# Mutating a minibinder against a TadE/TadG pilus assembly protein

The target was a TadE/TadG family type IV pilus assembly protein from Polymorphobacter sp., or possibly one domain of it.

Target sequence: MRRDRGGSAAVEMALLLPLMSMMICGTMQYGVLMFTYNSMLNTARNGARALAVGSASESDVVTTAKANLPGWVAAADWTITPEDTTTTGTNQVVTEISVKSEKATILPLIPMPETLDVRVVMLKEA

Starting binder: SKKLAIKVFKADKKFLKKIEKKLQKFLDKAKKNEKLNKKQAEKDIKFIKSLMKPVKKLLKLYDEAMKAVLS

The site comprised a largely hydrophobic helical stretch from target Ala10 to Phe35, plus loops around target Trp72 and Ile106. The 71-residue binder met it with two helices. All structures and binding effects were computed, not measured. Each step mutated the incumbent, meaning the best binder so far.

## Step 1. p.Lys43Val and p.Ala65Met

In the binder's second helix, Lys43 lay against target Phe35, and Ala65 against target Met13. When it came to this pair, predicted binding stayed about where it was. Both new side chains kept the same partners, suggesting that extra hydrophobicity found little to bury. The starting design remained the incumbent.

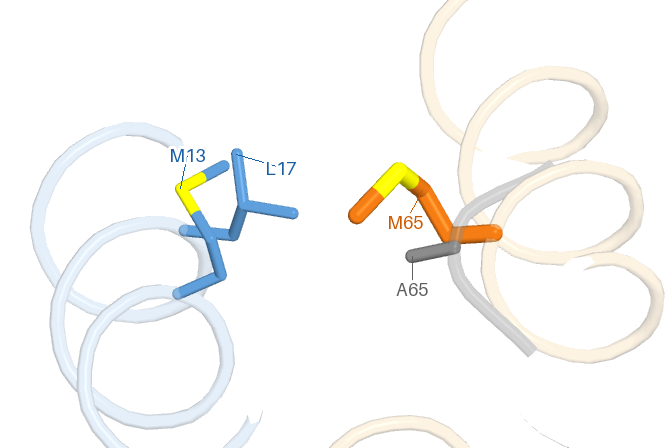
Binder p.Ala65Met beside target Met13 and Leu17, with the old side chain gray, the new one orange and target residues blue. Each close-up shows one of several predicted models, with close polar atoms joined by dashes; the text follows the consensus of the predictions, so the two can differ.

## Step 2. p.Lys29Ile and p.Asp44Met

Binder Lys29, in the first helix, touched target Trp72. Binder Asp44, in the second, touched target Pro70 and Trp72 and hydrogen-bonded to the Gly71 backbone. Against the incumbent, the variant lost on predicted affinity. Ile29 additionally reached target Val73 and Ala74, but Met44 gave up the hydrogen bond, which its side chain cannot make. That loss may have outweighed the new hydrophobic contacts.

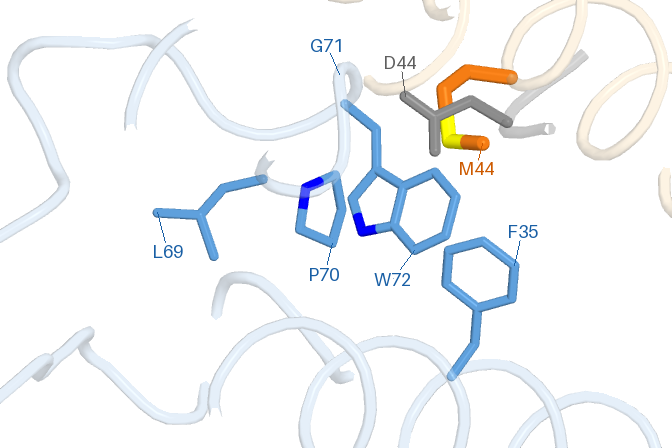
Binder p.Asp44Met with target Phe35, Pro70, Gly71 and Trp72.

## Step 3. p.Asp44Leu and p.Leu58Tyr

Binder Asp44 held the target's Gly71 loop, while Leu58, further along the second helix, rested on target Ser21 and Ile24. Introduced together, these mutations severely impaired predicted binding. The variant could not be placed reliably, leaving no contacts to interpret. Lost polarity at 44 or crowding at 58 could have been responsible.

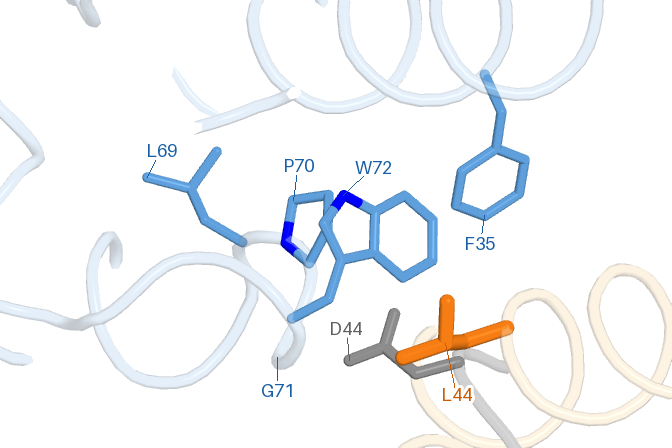
Binder p.Asp44Leu with target Phe35, Pro70, Gly71 and Trp72.

## Step 4. p.Phe9Tyr and p.Phe26Leu

In the first helix, binder Phe9 touched target Met13, Ala14 and Leu17, and binder Phe26 spanned target Trp72, Thr105 and Ile106. The computed annotation for the pair was affinity-reducing. Tyr9 added a hydrogen bond to the target's Ala14 backbone, while Leu26 lost target Thr105. Leucine may have filled the space between the loops less well than a flat ring.

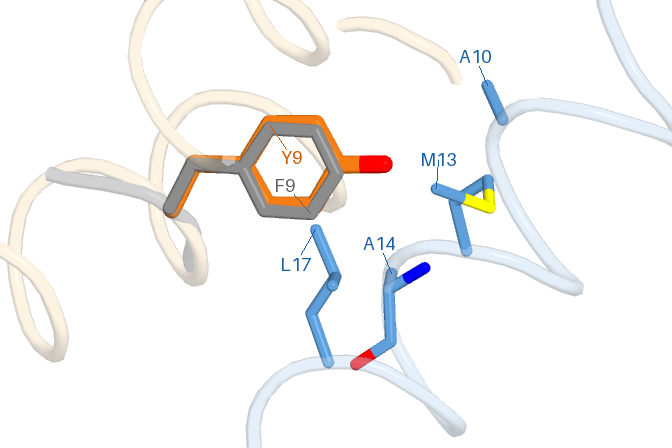
Binder p.Phe9Tyr with target Met13, Ala14 and Leu17.

## Step 5. p.Ala5Thr and p.Phe47Arg

Binder Ala5 touched target Ala10, and binder Phe47 sat among target Gly31, Val32, Phe35 and Trp72. Once mutated, the binder was expected to grip more loosely than the incumbent. Thr5 made no lasting contact, and Arg47 kept only target Phe35. A charged side chain probably suited that hydrophobic hollow poorly, although neither mutation was tested alone.

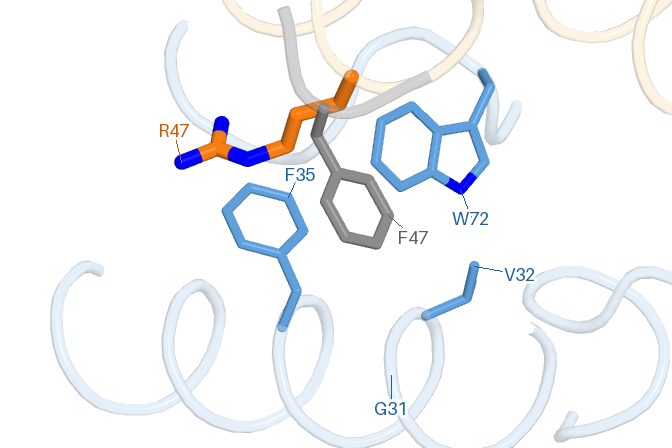
Binder p.Phe47Arg with target Gly31, Val32, Phe35 and Trp72.

## Step 6. p.Phe26Lys, p.Lys29Ile and p.Asp44Met

Binder Phe26, Lys29 and Asp44 all bordered target Trp72. With these three mutations, predicted binding got much worse. Lys26 hydrogen-bonded to the target's Lys103 backbone but left Thr105 and Ile106, and Met44 again lacked the bond to target Gly71. Only p.Phe26Lys distinguished this variant from step 2, so the deeper fall pointed to the lost ring.

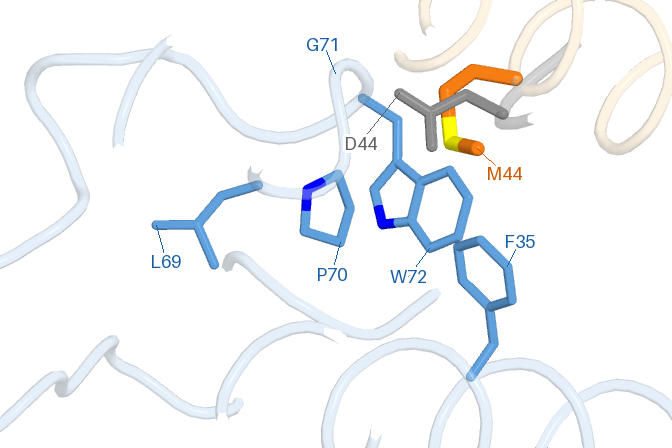
Binder p.Asp44Met with target Phe35, Pro70, Gly71 and Trp72.

## Step 7. p.Ala30Ser and p.Pro54Ile

Binder Ala30, in the first helix, grazed target Gly71, and binder Pro54, in the second, hardly reached target Ile24. Against the incumbent, this variant won on predicted affinity. Ser30 hydrogen-bonded to the target's Trp72 backbone, and Ile54 settled against target Met28. Replacing proline may also have steadied the helix. Credit could not be divided, and both mutations were carried forward.

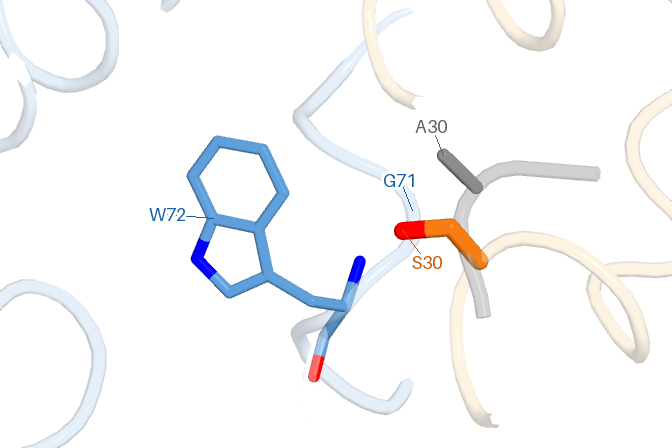
Binder p.Ala30Ser with target Gly71 and Trp72.

## Step 8. p.Phe26Pro, p.Lys29Met and p.Lys35Val

Binder Phe26 now bridged target Trp72 and Ile106, binder Lys29 touched that tryptophan, and binder Lys35 had no stable partner. When introduced, the mutations impaired predicted binding. The mutated positions kept their partners, but binder Phe15 lost target Leu107 and binder Lys22 lost target Ile106. Proline, lacking a backbone NH, plausibly distorted the first helix.

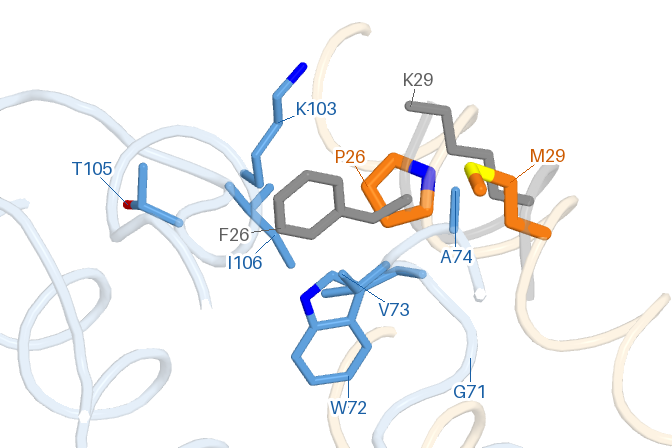
Binder p.Phe26Pro and p.Lys29Met with target Trp72, Thr105 and Ile106.

## Step 9. p.Lys29Tyr, p.Ser30Leu and p.Ile54Glu

Binder Lys29 touched target Trp72, binder Ser30 bonded to its backbone, and binder Ile54 touched target Met28. The computed annotation was roughly affinity-neutral. Tyr29 and Leu30 both leaned on target Gly71, and Glu54 still reached target Met28. Either new contacts compensated, or neither serine nor isoleucine was essential. Perhaps the absence of proline had mattered most in step 7. The incumbent stayed.

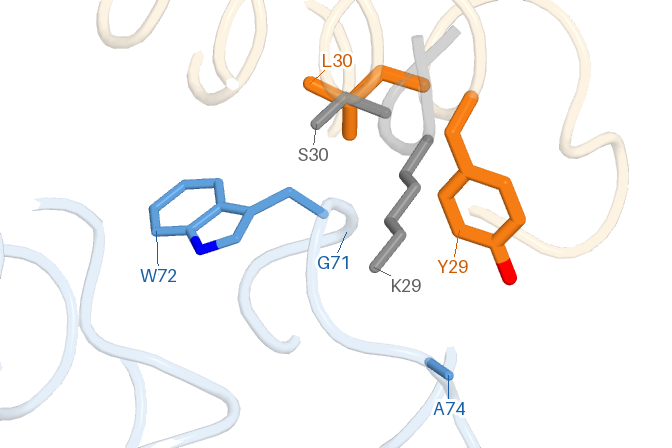
Binder p.Ser30Leu and p.Lys29Tyr with target Gly71, Trp72 and Ala74.

## Step 10. p.Asn33His, p.Asp44Asn and p.Met52Leu

Binder Asn33, late in the first helix, touched target Gly71, binder Asp44 bonded to that glycine's backbone, and binder Met52 had no steady partner. Once mutated, the binder was expected to grip more tightly than the incumbent. His33 hydrogen-bonded to the backbone of target Ala67 and Leu69. Asn44 preserved aspartate's contacts without its charge, and Leu52 stayed off the interface. Better pairing with exposed loop backbone was a likely reason, though no mutation was isolated. All three were carried forward.

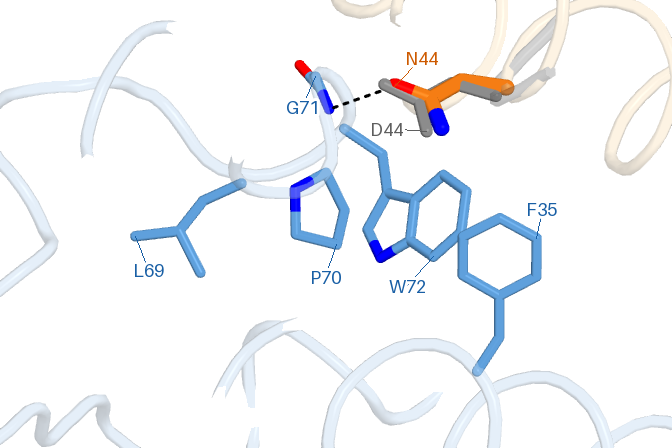
Binder p.Asp44Asn with target Pro70, Gly71 and Trp72.

## Step 11. p.Phe9Trp and p.Phe15Met

Binder Phe9 touched target Ala14 and Pro18, and binder Phe15, also in the first helix, touched target Leu107 and Pro108. With this pair, predicted binding stayed about the same. Trp9 added target Leu17 and a hydrogen bond to the Ala14 backbone, while Met15 lost target Leu107. Gain and loss may have cancelled, and neither mutation was kept.

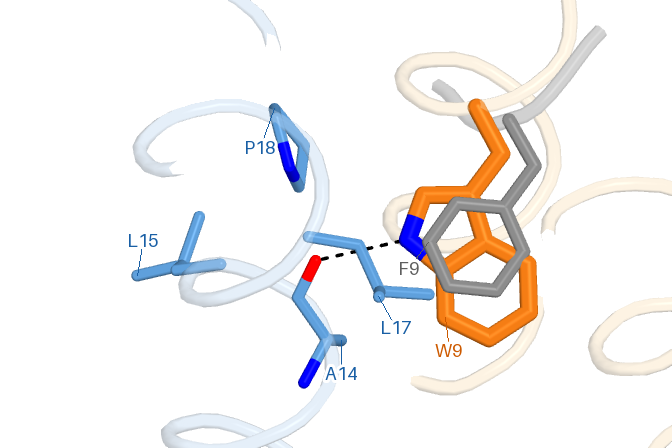
Binder p.Phe9Trp with target Ala14, Leu17 and Pro18.

## Step 12. p.Asn44Gln, p.Ile48Pro and p.Leu51Gln

Along the second helix, binder Asn44 bonded to target Gly71, binder Ile48 touched target Trp72, and binder Leu51 touched target Met28. Against the incumbent, the variant lost heavily on predicted affinity. Both glutamines made new hydrogen bonds to target backbone, but Gln44 left target Trp72 and binder Ser30 lost its bond there. A mid-helix proline and a polar group against methionine probably cost more than the new bonds returned.

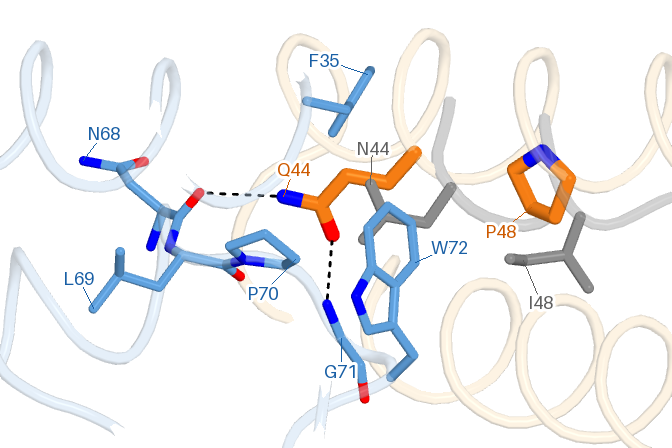
Binder p.Asn44Gln and p.Ile48Pro with target Asn68, Leu69, Gly71 and Trp72.

## Step 13. p.Phe9Tyr and p.Asn37Arg

Binder Phe9 lay on target Ala14 and Pro18. Binder Asn37, in the connecting loop, hydrogen-bonded to target Asn68 and the Ala67 backbone. Introducing these mutations greatly impaired predicted binding. Arg37 kept target Asn68 but lost Ala67, Tyr9 bonded to the target's Ala10 backbone, and binder Lys22 and Ser30 lost their backbone bonds. The binder appeared to have shifted, though either mutation could have caused that.

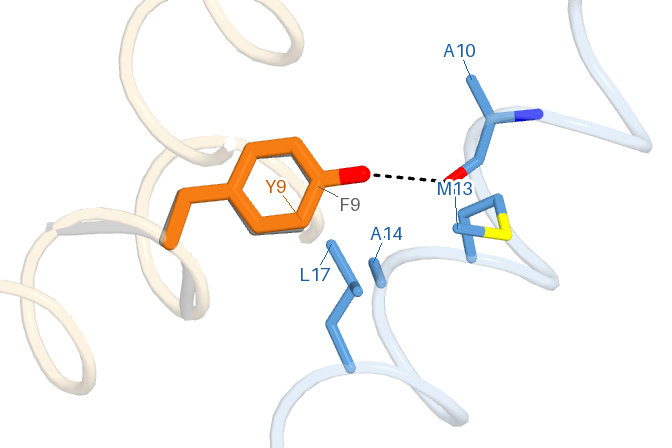
Binder p.Phe9Tyr with target Ala10, Met13, Ala14 and Leu17, the old binder overlaid on the new pose.

## Step 14. p.Phe9Tyr, p.Phe26His and p.Lys29Ile

Binder Phe9 touched target Ala14 and Pro18, binder Phe26 bridged target Trp72 and Ile106, and binder Lys29 flanked the tryptophan. The computed annotation was affinity-reducing. Tyr9 and Ile29 widened their contacts, and His26 added a bond to the target's Trp72 backbone. However, binder Ile19 lost target Cys25 and Ile106. A smaller, more polar ring at 26 may have seated the helix less well.

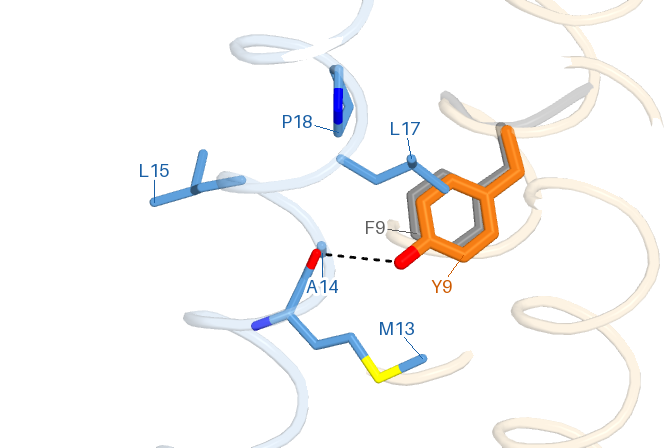
Binder p.Phe9Tyr with target Ala14, Leu17 and Pro18.

## Step 15. p.Phe26Val and p.Lys29Asn

Binder Phe26 and Lys29 both lay against target Trp72, with the phenylalanine also reaching target Ile106. Once mutated, the binder was expected to grip far more loosely than the incumbent. Val26 kept only the tryptophan, and Asn29 made no consistent contact. Valine was probably too short to bridge the loops, and both replacements tend to weaken helices.

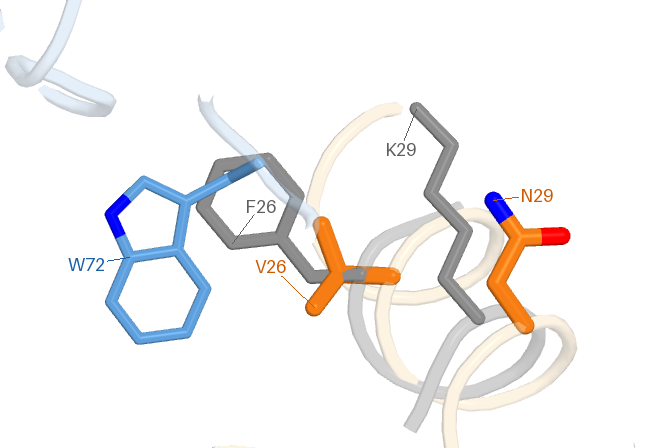
Binder p.Phe26Val and p.Lys29Asn beside target Trp72, the old binder overlaid on the new pose.

## Step 16. p.Phe26Gln, p.Lys29Ile and p.Tyr62Ala

Binder Phe26 and Lys29 covered target Trp72, while binder Tyr62, late in the second helix, rested on target Leu17 and Ser21. With these mutations, predicted binding got much worse. Gln26 still reached target Trp72 and Ile106, but Ile29 and Ala62 merely brushed the target. Removing two aromatic rings likely reduced hydrophobic burial in separate parts of the site.

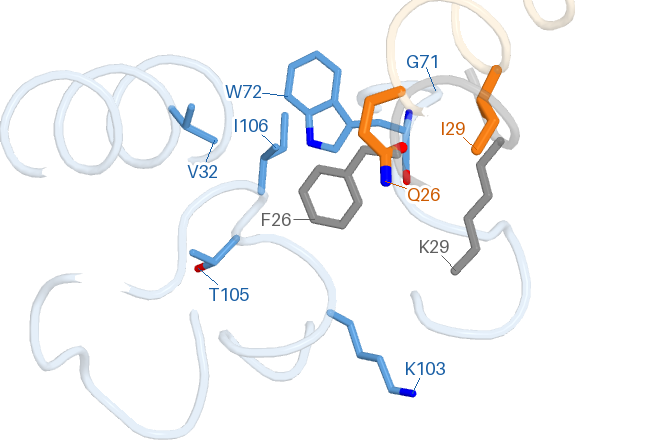
Binder p.Phe26Gln and p.Lys29Ile with target Gly71, Trp72 and Ile106.

## Step 17. p.Leu16Trp, p.Lys29Asn and p.His33Ala

In the first helix, binder Leu16 skimmed target Ser21 and Cys25, binder Lys29 touched target Trp72, and binder His33 bonded to target Ala67 and Leu69. Against the incumbent, the variant lost badly on predicted affinity. Trp16 spread across target Ser21, Ile24, Cys25 and Met28, and Asn29 bonded to the target's Trp72 backbone, but Ala33 surrendered histidine's bonds. That loss, or crowding by the new tryptophan, could explain the fall.

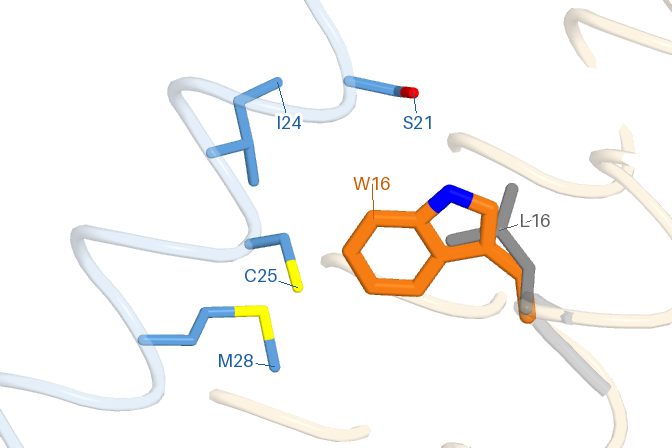
Binder p.Leu16Trp with target Ser21, Ile24, Cys25 and Met28.

## The best design

The step 10 design finished best, carrying p.Ala30Ser, p.Asn33His, p.Asp44Asn, p.Met52Leu and p.Pro54Ile. Its interface was modelled with confidence, and its predicted binding far exceeded that of the start.

Final binder: SKKLAIKVFKADKKFLKKIEKKLQKFLDKSKKHEKLNKKQAEKNIKFIKSLLKIVKKLLKLYDEAMKAVLS

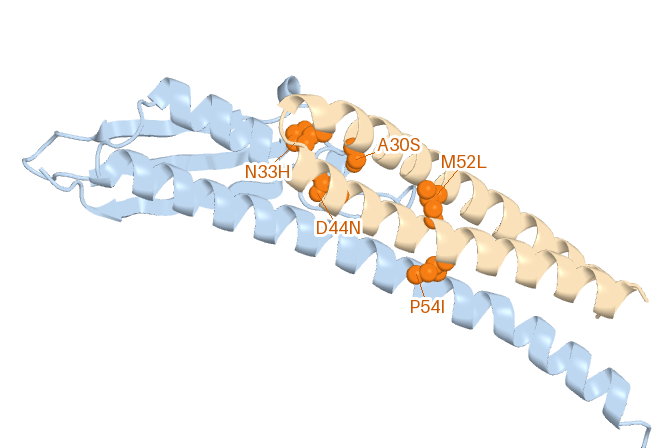
The final complex, with the target pale blue, the binder pale orange and side chains differing from the start as orange spheres.

## What this target wants

The predictions favored a hydrophobic core around target Trp72. Binder Phe26 bridged it to target Ile106, and every variant replacing that phenylalanine fared worse. Binder Phe47 filled the hollow beside target Val32 and Phe35, supported by binder Ile48. Binder Leu51, Ile54 and Val55 covered target Met28, binder Phe15 and Ile19 met the target's Ile106 loop, and binder Phe9 and Tyr62 extended aromatic contact along the target helix.

For the target backbone from Ala67 to Trp72, the predictions favored compact polar partners: binder His33, Asn37 and Asn44, with Ser30 apparently more replaceable. Binder positions 43, 54 and 65 seemed tolerant.

They disfavored proline within the binder's helices, arginine at 47, hydrophobic or longer residues at 44, and trading aromatic bulk for extra hydrogen bonds. Because mutations came in groups, most of these preferences remained inferences, with the case for binder Phe26 the strongest.